A binder for this site on Pichia gluconokinase faces a mixed surface, where nonpolar side chains lie among acidic and polar ones on mostly helical segments. Covering such a surface displaces water, which is favorable for hydrocarbon but costly for any charged or polar group left without a partner.

The target sequence: MACVVFIGGPSGTGKSTVSQELVSQLSKTVKCCLIEGDEWHSLANIEKMSNNIPLTDEDRWPWLKKLAQLASLNAKDYEVVVIACSMLKKSYRDLLKSELANDKNITKLSLFLLCNTYENVLRQMKQRKNHFFKESMLRSQYDTFEKPDESVESGVYILHCDHKTQRELADEIRGKL

The starting design, a 73-residue minibinder: DEEEFDEDEDDEERERSYLRFIKMLKRYARQKGIDGKVLKKAEEIEKKLKKNPSNARSDKKEFIDIIKEAEKK

Computed backbone of the complex, before any changes:
């Protein structure tokens, strides 16, 4: 019986770092695991991304279903399963919810979207002294991002990242588990 | 002069993209139980990159072909 938590958002919002912090905090008291979604792409998707070819929705459906399968499998052995996955479109979030809706091993399913303004993320990325980024790639992700509407997307939550540390964001997520 | 491939920024992007690609392929190969051949190839490429990072050439097609052949078994 497990809590399943997806943490998403565009590049630069820190979804992987927040996921790692949350798992670090929870592992002190419960059996918890982390699934990095980007590590589970098909060979075909890996080939596209390595050649800078954007994935289509059709490319993503099998990948998202795989992440749901992994969440269901790990829900048998872990008390909390954390998945880092961008989930930029509502249809992606809806698929994840649909795939997991009737899993008897899942007591709670929550999807958190880390949100910041494009301008704030761009400013923070430009201040990084040792990291490369491409502004056009960041813009593309923000243009794709369908910010959730909590009034119609049940179990989906917005976390506002501005002026918050990864620890504070992880604390907010933990408080809603 | 149909292309430009030797700018410093482009070299760093190619190396980072290639290392991410190798990481993803190692994970994929481990899942499929064909990681022995893939890991050996990945180690060869990683050694080349450590020796001279500007040699971040794309062996991506050959790497993919190795995996595809191993999966046919």
């Amino acid at each position: 019986m497990a809590c399943v938590v997806f943490i998403g958002g565009p590049s630069g919002t820190g979804k992987s770092t927040v996921s790692q912090e949350l798992v670090s905090q929870l592992s002190k008291t419960v059996k918890c695991c982390l699934i990095e979604g980007d590590e589970w792409h098909s060979l075909a998707n890996i080939e596209k991304m390595s050649n800078n070819i954007p994935l289509t929705d059709e490319d993503r459906w099998p990948w998202l279903k795989k992440l749901a399968q992994l969440a269901s499998l790990n829900a048998k052995d872990y008390e909390v399963v954390v998945i880092a996955c961008s989930m930029l479109k509502k249809s992606y979030r809806d698929l994840l919810k649909s795939e997991l809706a009737n899993d008897k091993n899942i007591t709670k399913l929550s999807l958190f979207l880390l949100c910041n303004t494009y301008e704030n993320v761009l400013r923070q990325m430009k201040q990084r002294k040792n990291h490369f980024f491409k502004e056009s790639m960041l813009r593309s992700q923000y243009d794709t991002f369908e910010k959730p509407d909590e009034s119609v997307e049940s179990g989906v939550y917005i976390l506002h990242c501005d002026h918050k540390t990864q620890r504070e964001l992880a604390d907010e997520i933990r408080g809603k588990l | 002069d149909e292309e430009e491939f030797d700018e410093d920024e482009d070299d760093e992007e190619r190396e980072r993209s290639y290392l991410r690609f190798i990481k993803m392929l190692k994970r994929y190969a481990r899942q499929k139980g064909i990681d022995g051949k893939v890991l050996k190839k990945a180690e060869e490429i990683e050694k080349k990159l450590k020796k001279n990072p500007s040699n971040a050439r794309s062996d991506k097609k050959e790497f993919i072909d190795i995996i595809k052949e191993a999966e046919k078994k």

None of these binders has been made or assayed, so all structures and binding effects are predictions. Each round applies substitutions to the baseline, the best design up to that point.

## Round 1: position 24

In which direction does M24H move predicted binding? Downward: it deteriorates sharply. Met24, in the binder's first helix, rests against target His41 and Ile46, whereas the histidine variant has no reliable bound structure. A rigid, polar ring probably suits this spot less than a flexible, nonpolar chain. Met24 stays.

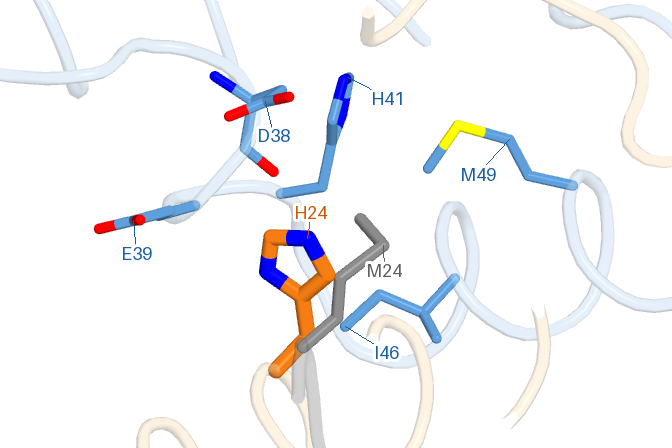
M24H, with the old side chain gray, the new one orange, and target residues including His41 and Ile46 blue. In every panel, a dashed line is a polar contact in that particular model; the discussion ignores those that don't recur across predictions.

## Round 2: position 21

What is the predicted consequence of F21L for target engagement? Probably no change. Binder Phe21, in helix 1, lies against target Ile46 and Ser50, and leucine keeps these contacts as the binder shifts. Nonpolar bulk seems sufficient here without an aromatic ring. The baseline keeps Phe21.

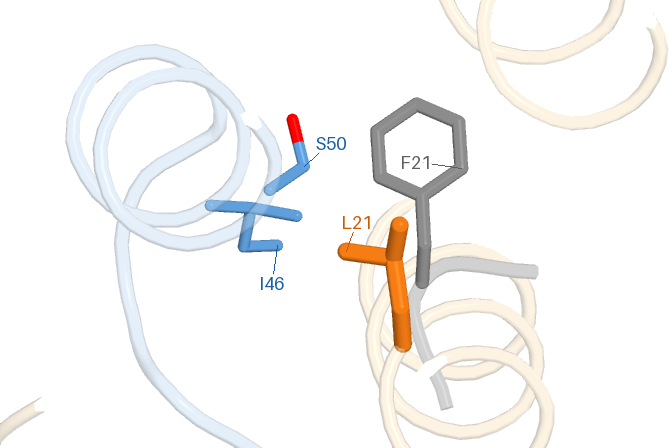
F21L beside target Ile46 and Ser50.

## Round 3: positions 23 and 71

Is K23M+E71D predicted to bind more tightly or more loosely than the baseline? More loosely. Binder Lys23, in helix 1, forms a salt bridge with target Glu39, while Glu71, in helix 3, only grazes target Leu43. The variant cannot be placed with confidence. Methionine's inability to pair with a charge may contribute, but neither substitution is isolated, and both are dropped.

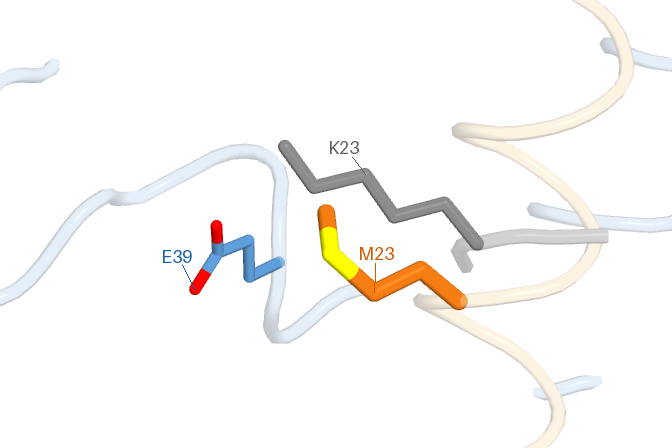
K23M beside target Glu39.

## Round 4: position 67

Which way, if any, does binding move with I67W? It is predicted to fall steeply. Binder Ile67, in helix 3, meets target Leu43, and with tryptophan no dependable complex emerges. Both side chains are hydrophobic, so the likely problem is the size and shape of the broad indole ring. Ile67 stays.

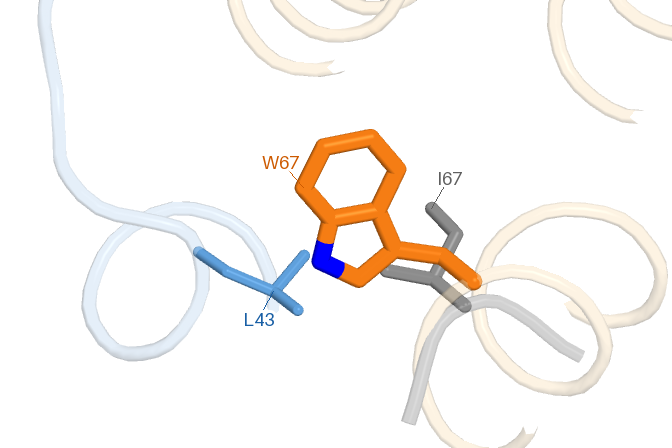
I67W beside target Leu43.

## Round 5: position 64

What should I64H do to target engagement? Much weaker engagement is predicted. Binder Ile64, in helix 3, leans on target Glu47, and the variant has no trustworthy placement. Histidine might look a reasonable neighbor for an acid, but glutamate also has a hydrocarbon stem, and this spot appears to prefer a nonpolar partner. The baseline is unchanged.

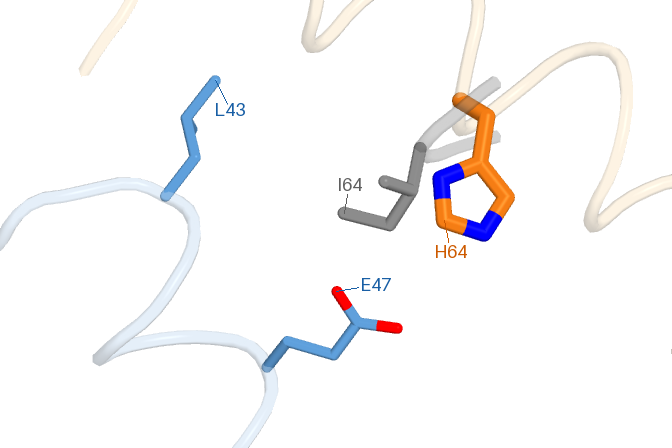
I64H near target Leu43 and Glu47.

## Round 6: positions 24 and 71

Relative to the baseline, is M24E+E71R a tighter or a looser binder? It is predicted to be far looser. Binder Met24 contacts target His41 and Ile46, Glu71 is marginal to target Leu43, and the variant's binding mode is uncertain. Glutamate at 24 would bring negative charge near target Asp38 and Glu39. That plausible penalty agrees with the result for M24H, although E71R may also contribute. Neither is kept.

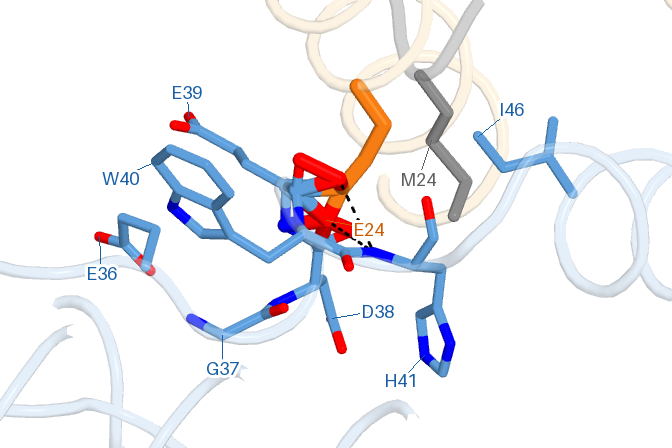
M24E among target residues including Asp38, Glu39, His41 and Ile46.

## Round 7: position 60

In which direction does K60F move predicted binding? Upward: it improves greatly. Binder Lys60, in helix 3, touches target Ser50 and hydrogen-bonds to its backbone. Phenylalanine gives up that bond and lies against both Ile46 and Ser50. The binder repositions, and its Phe21 trades target Ile46 for Met49. Covering nonpolar surface apparently outweighs the lost hydrogen bond. K60F enters the baseline.

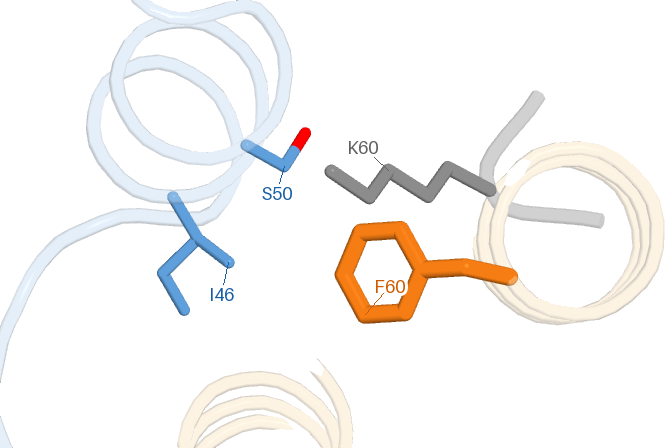
K60F near target Ile46 and Ser50, with the old binder superimposed on the new pose.

## Round 8: positions 25, 27 and 64

What is the predicted consequence of L25V+R27A+I64L? Probably stronger engagement. In the binder's first helix, Val25 keeps the contact with target Ile46 and adds Leu43. Ala27 still touches target Glu39 but lacks arginine's salt bridge to it and contact with Trp40. In helix 3, Leu64 reaches target Leu43 as well as Glu47.

As the binder shifts, its Phe21 regains target Ile46 and its Gln31 hydrogen-bonds to the Glu39 backbone. Binder Lys23 loses its salt bridge to Glu39, and binder Lys68 leaves Leu43. A better nonpolar fit may offset the lost charge pairs, though no single substitution can be credited. All three are carried forward.

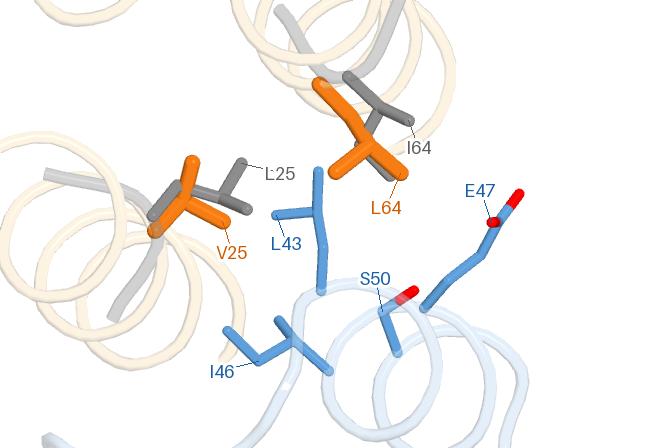
I64L and L25V around target Leu43, Ile46, Glu47 and Ser50.

## Round 9: position 2

Does E2G make a tighter or a looser binder? Neither; predicted affinity roughly matches the baseline. Position 2 lies in the binder's opening loop, and although the pose shifts, neither glutamate nor glycine holds a lasting target contact. Glu2 stays.

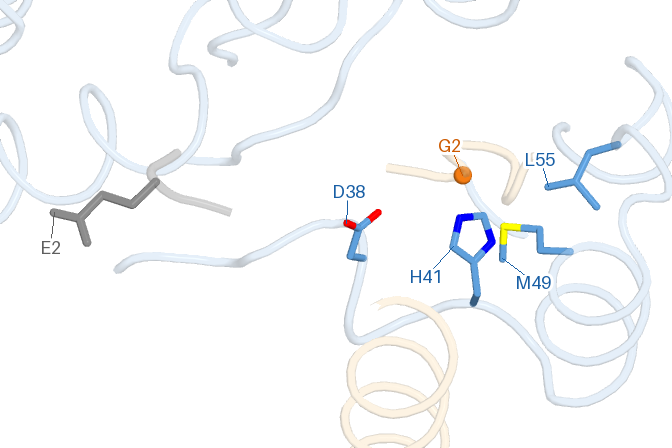
E2G with target Asp38, His41, Met49 and Leu55, the old binder overlaid on the new pose.

## Round 10: positions 1, 10 and 28

Which way does D1L+D10Y+Y28K move binding? Predicted binding deteriorates severely. In the binder's opening loop, Asp1 has no stable partner and Asp10 only brushes target Phe132, while Tyr28 in helix 1 covers target Ser42 and Leu43. The variant yields no credible complex. Exchanging that ring for a charge beside Leu43 is a plausible cause, but the loop substitutions cannot be excluded. All are discarded.

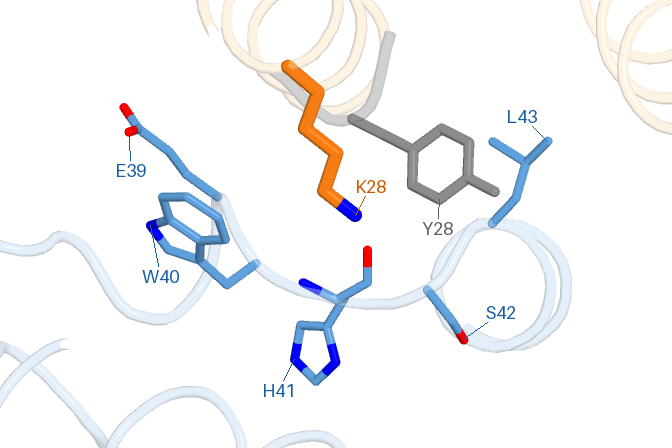
Y28K near target Trp40, His41, Ser42 and Leu43, with the variant overlaid on the earlier design's pose.

## Round 11: position 5

How is F5N expected to affect target engagement? Probably very little. Neither side chain at this binder loop position engages the target steadily. The pose shifts and binder Arg57 loses a hydrogen bond to target Asn51, with no evident net cost. The baseline keeps Phe5.

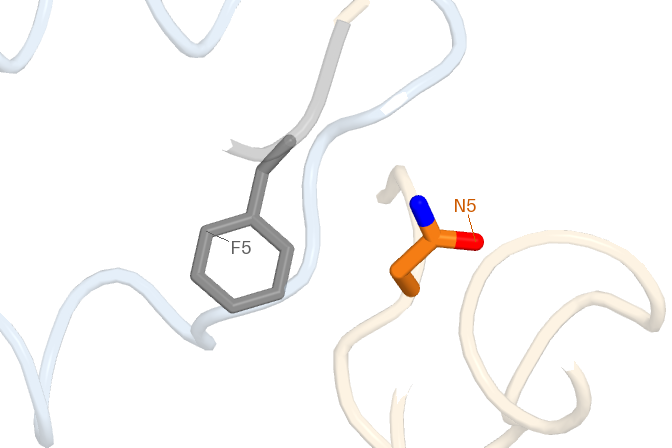
F5N, with the old binder overlaid on the new pose and no target residue near enough to draw.

## Round 12: positions 15 and 64

Is E15Q+L64F predicted to be tighter or looser than the baseline? Tighter. Binder position 15, in helix 1, has no persistent target contact before or after. Phe64 meets target Leu43 and Glu47 as leucine does, while the binder shifts and its Lys68 loses a salt bridge to Glu47. The larger ring may cover the same partners more fully, but the contacts alone do not explain the gain, and E15Q may share in it. Both join the baseline.

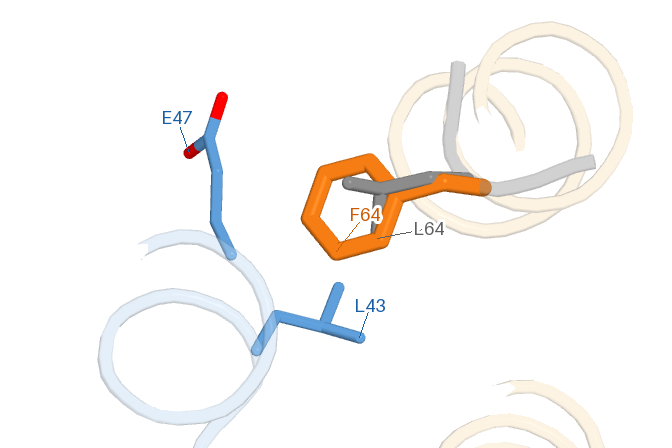
L64F beside target Leu43 and Glu47.

## Round 13: positions 1, 3 and 31

In which direction does D1M+E3S+Q31W move predicted binding? There is no clear movement. Binder loop positions 1 and 3 remain without steady partners. Gln31 touches target Trp40 and hydrogen-bonds to the Glu39 backbone; tryptophan keeps Trp40, loses the bond and reaches target Lys66. In the shifted pose, binder Glu9 meets target Lys134. Gains and losses may cancel, and none of the substitutions is kept.

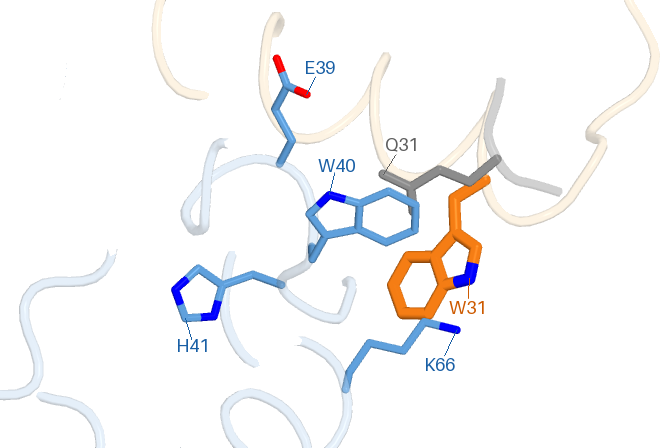
Q31W near target Glu39, Trp40, His41 and Lys66.

## Round 14: positions 18, 48 and 54

What is the predicted consequence of Y18F+K48E+S54R? Probably much weaker engagement. Binder position 18, in helix 1, only skims target Ser50 with either ring. Positions 48, in helix 2, and 54, in a loop, have no sustained target contact in either design. The pose shifts, and binder Lys68 even gains a salt bridge to target Glu47. These contacts do not explain the loss. The baseline stands.

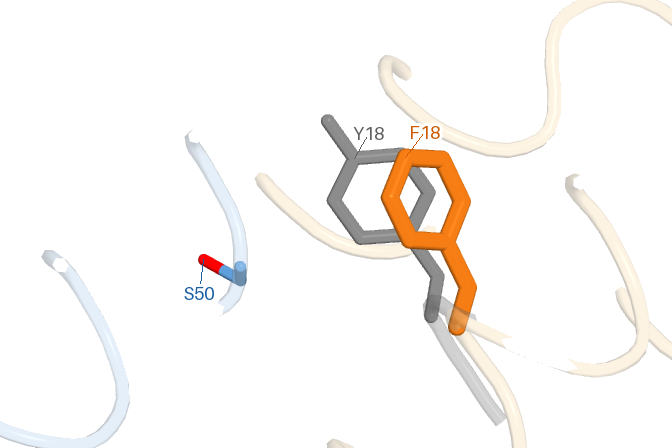
Y18F beside target Ser50.

## Round 15: position 20

Relative to the baseline, is R20K tighter or looser? Neither; predicted affinity is about equal. Binder Arg20, in helix 1, forms a salt bridge with target Asp38, which lysine hardly reaches in the shifted pose. The bridge may be worth little once the cost of displacing water is paid. Arg20 stays.

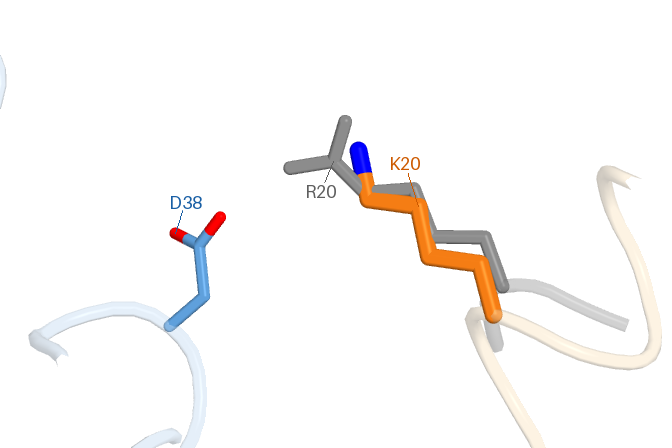
R20K beside target Asp38.

## Round 16: positions 20 and 31

Which way, if any, does R20Y+Q31N move binding? No appreciable change is predicted. Binder Tyr20 replaces the salt bridge to target Asp38 with a hydrogen bond and rests against Asp38 and Phe132. Asn31 preserves glutamine's bond to the target Glu39 backbone and its contact with Trp40. As the binder shifts, its Ser17 hydrogen-bonds to the Phe132 backbone. This seems an equivalent arrangement, and neither substitution is adopted.

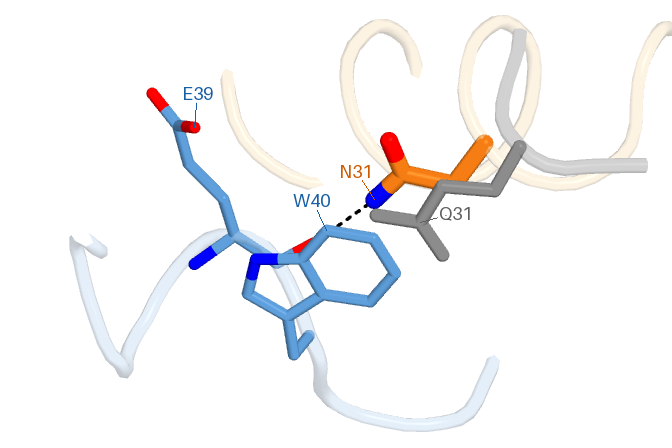
Q31N beside target Glu39 and Trp40.

## What the predictions favor

The best design is the baseline from round 12, carrying E15Q+L25V+R27A+K60F+I64F relative to the start, and it is predicted to bind far better than the starting design.

Its sequence: DEEEFDEDEDDEERQRSYLRFIKMVKAYARQKGIDGKVLKKAEEIEKKLKKNPSNARSDFKEFFDIIKEAEKK

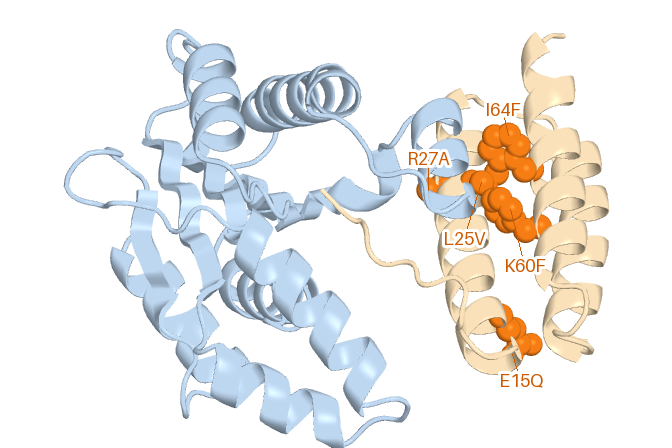
The final complex, with the target pale blue, the binder pale orange, and side chains that differ from the start as orange spheres.

The predictions favor nonpolar side chains from binder helices 1 and 3 along the target helix bearing Leu43, Ile46 and Ser50. In the confidently modelled final interface, binder Phe21, Met24 and Val25 gather around Ile46, while Val25, Tyr28 and Phe64 meet Leu43, and Phe60 covers Ser50. Phenylalanine in place of lysine at 60 is the only gain traced to a single substitution. Position 21 accepts leucine or phenylalanine, and both also appear at 64 in improved designs.

The binder's polar contacts look more negotiable. Position 20, facing target Asp38, tolerates arginine or lysine, and tyrosine alongside Q31N. Glutamine or asparagine at 31 can reach the target Glu39 backbone, and salt bridges to target Glu39 and Glu47 disappear in rounds that improve predicted binding. Single substitutions at binder loop positions 2 and 5 make little difference.

The predictions disfavor histidine at binder positions 24 and 64, and tryptophan in place of Ile67. Charges at 24 and 28 also look harmful, though that evidence comes from combined substitutions. Y18F+K48E+S54R is disfavored too, so having little contact with the target does not make a position safe to change.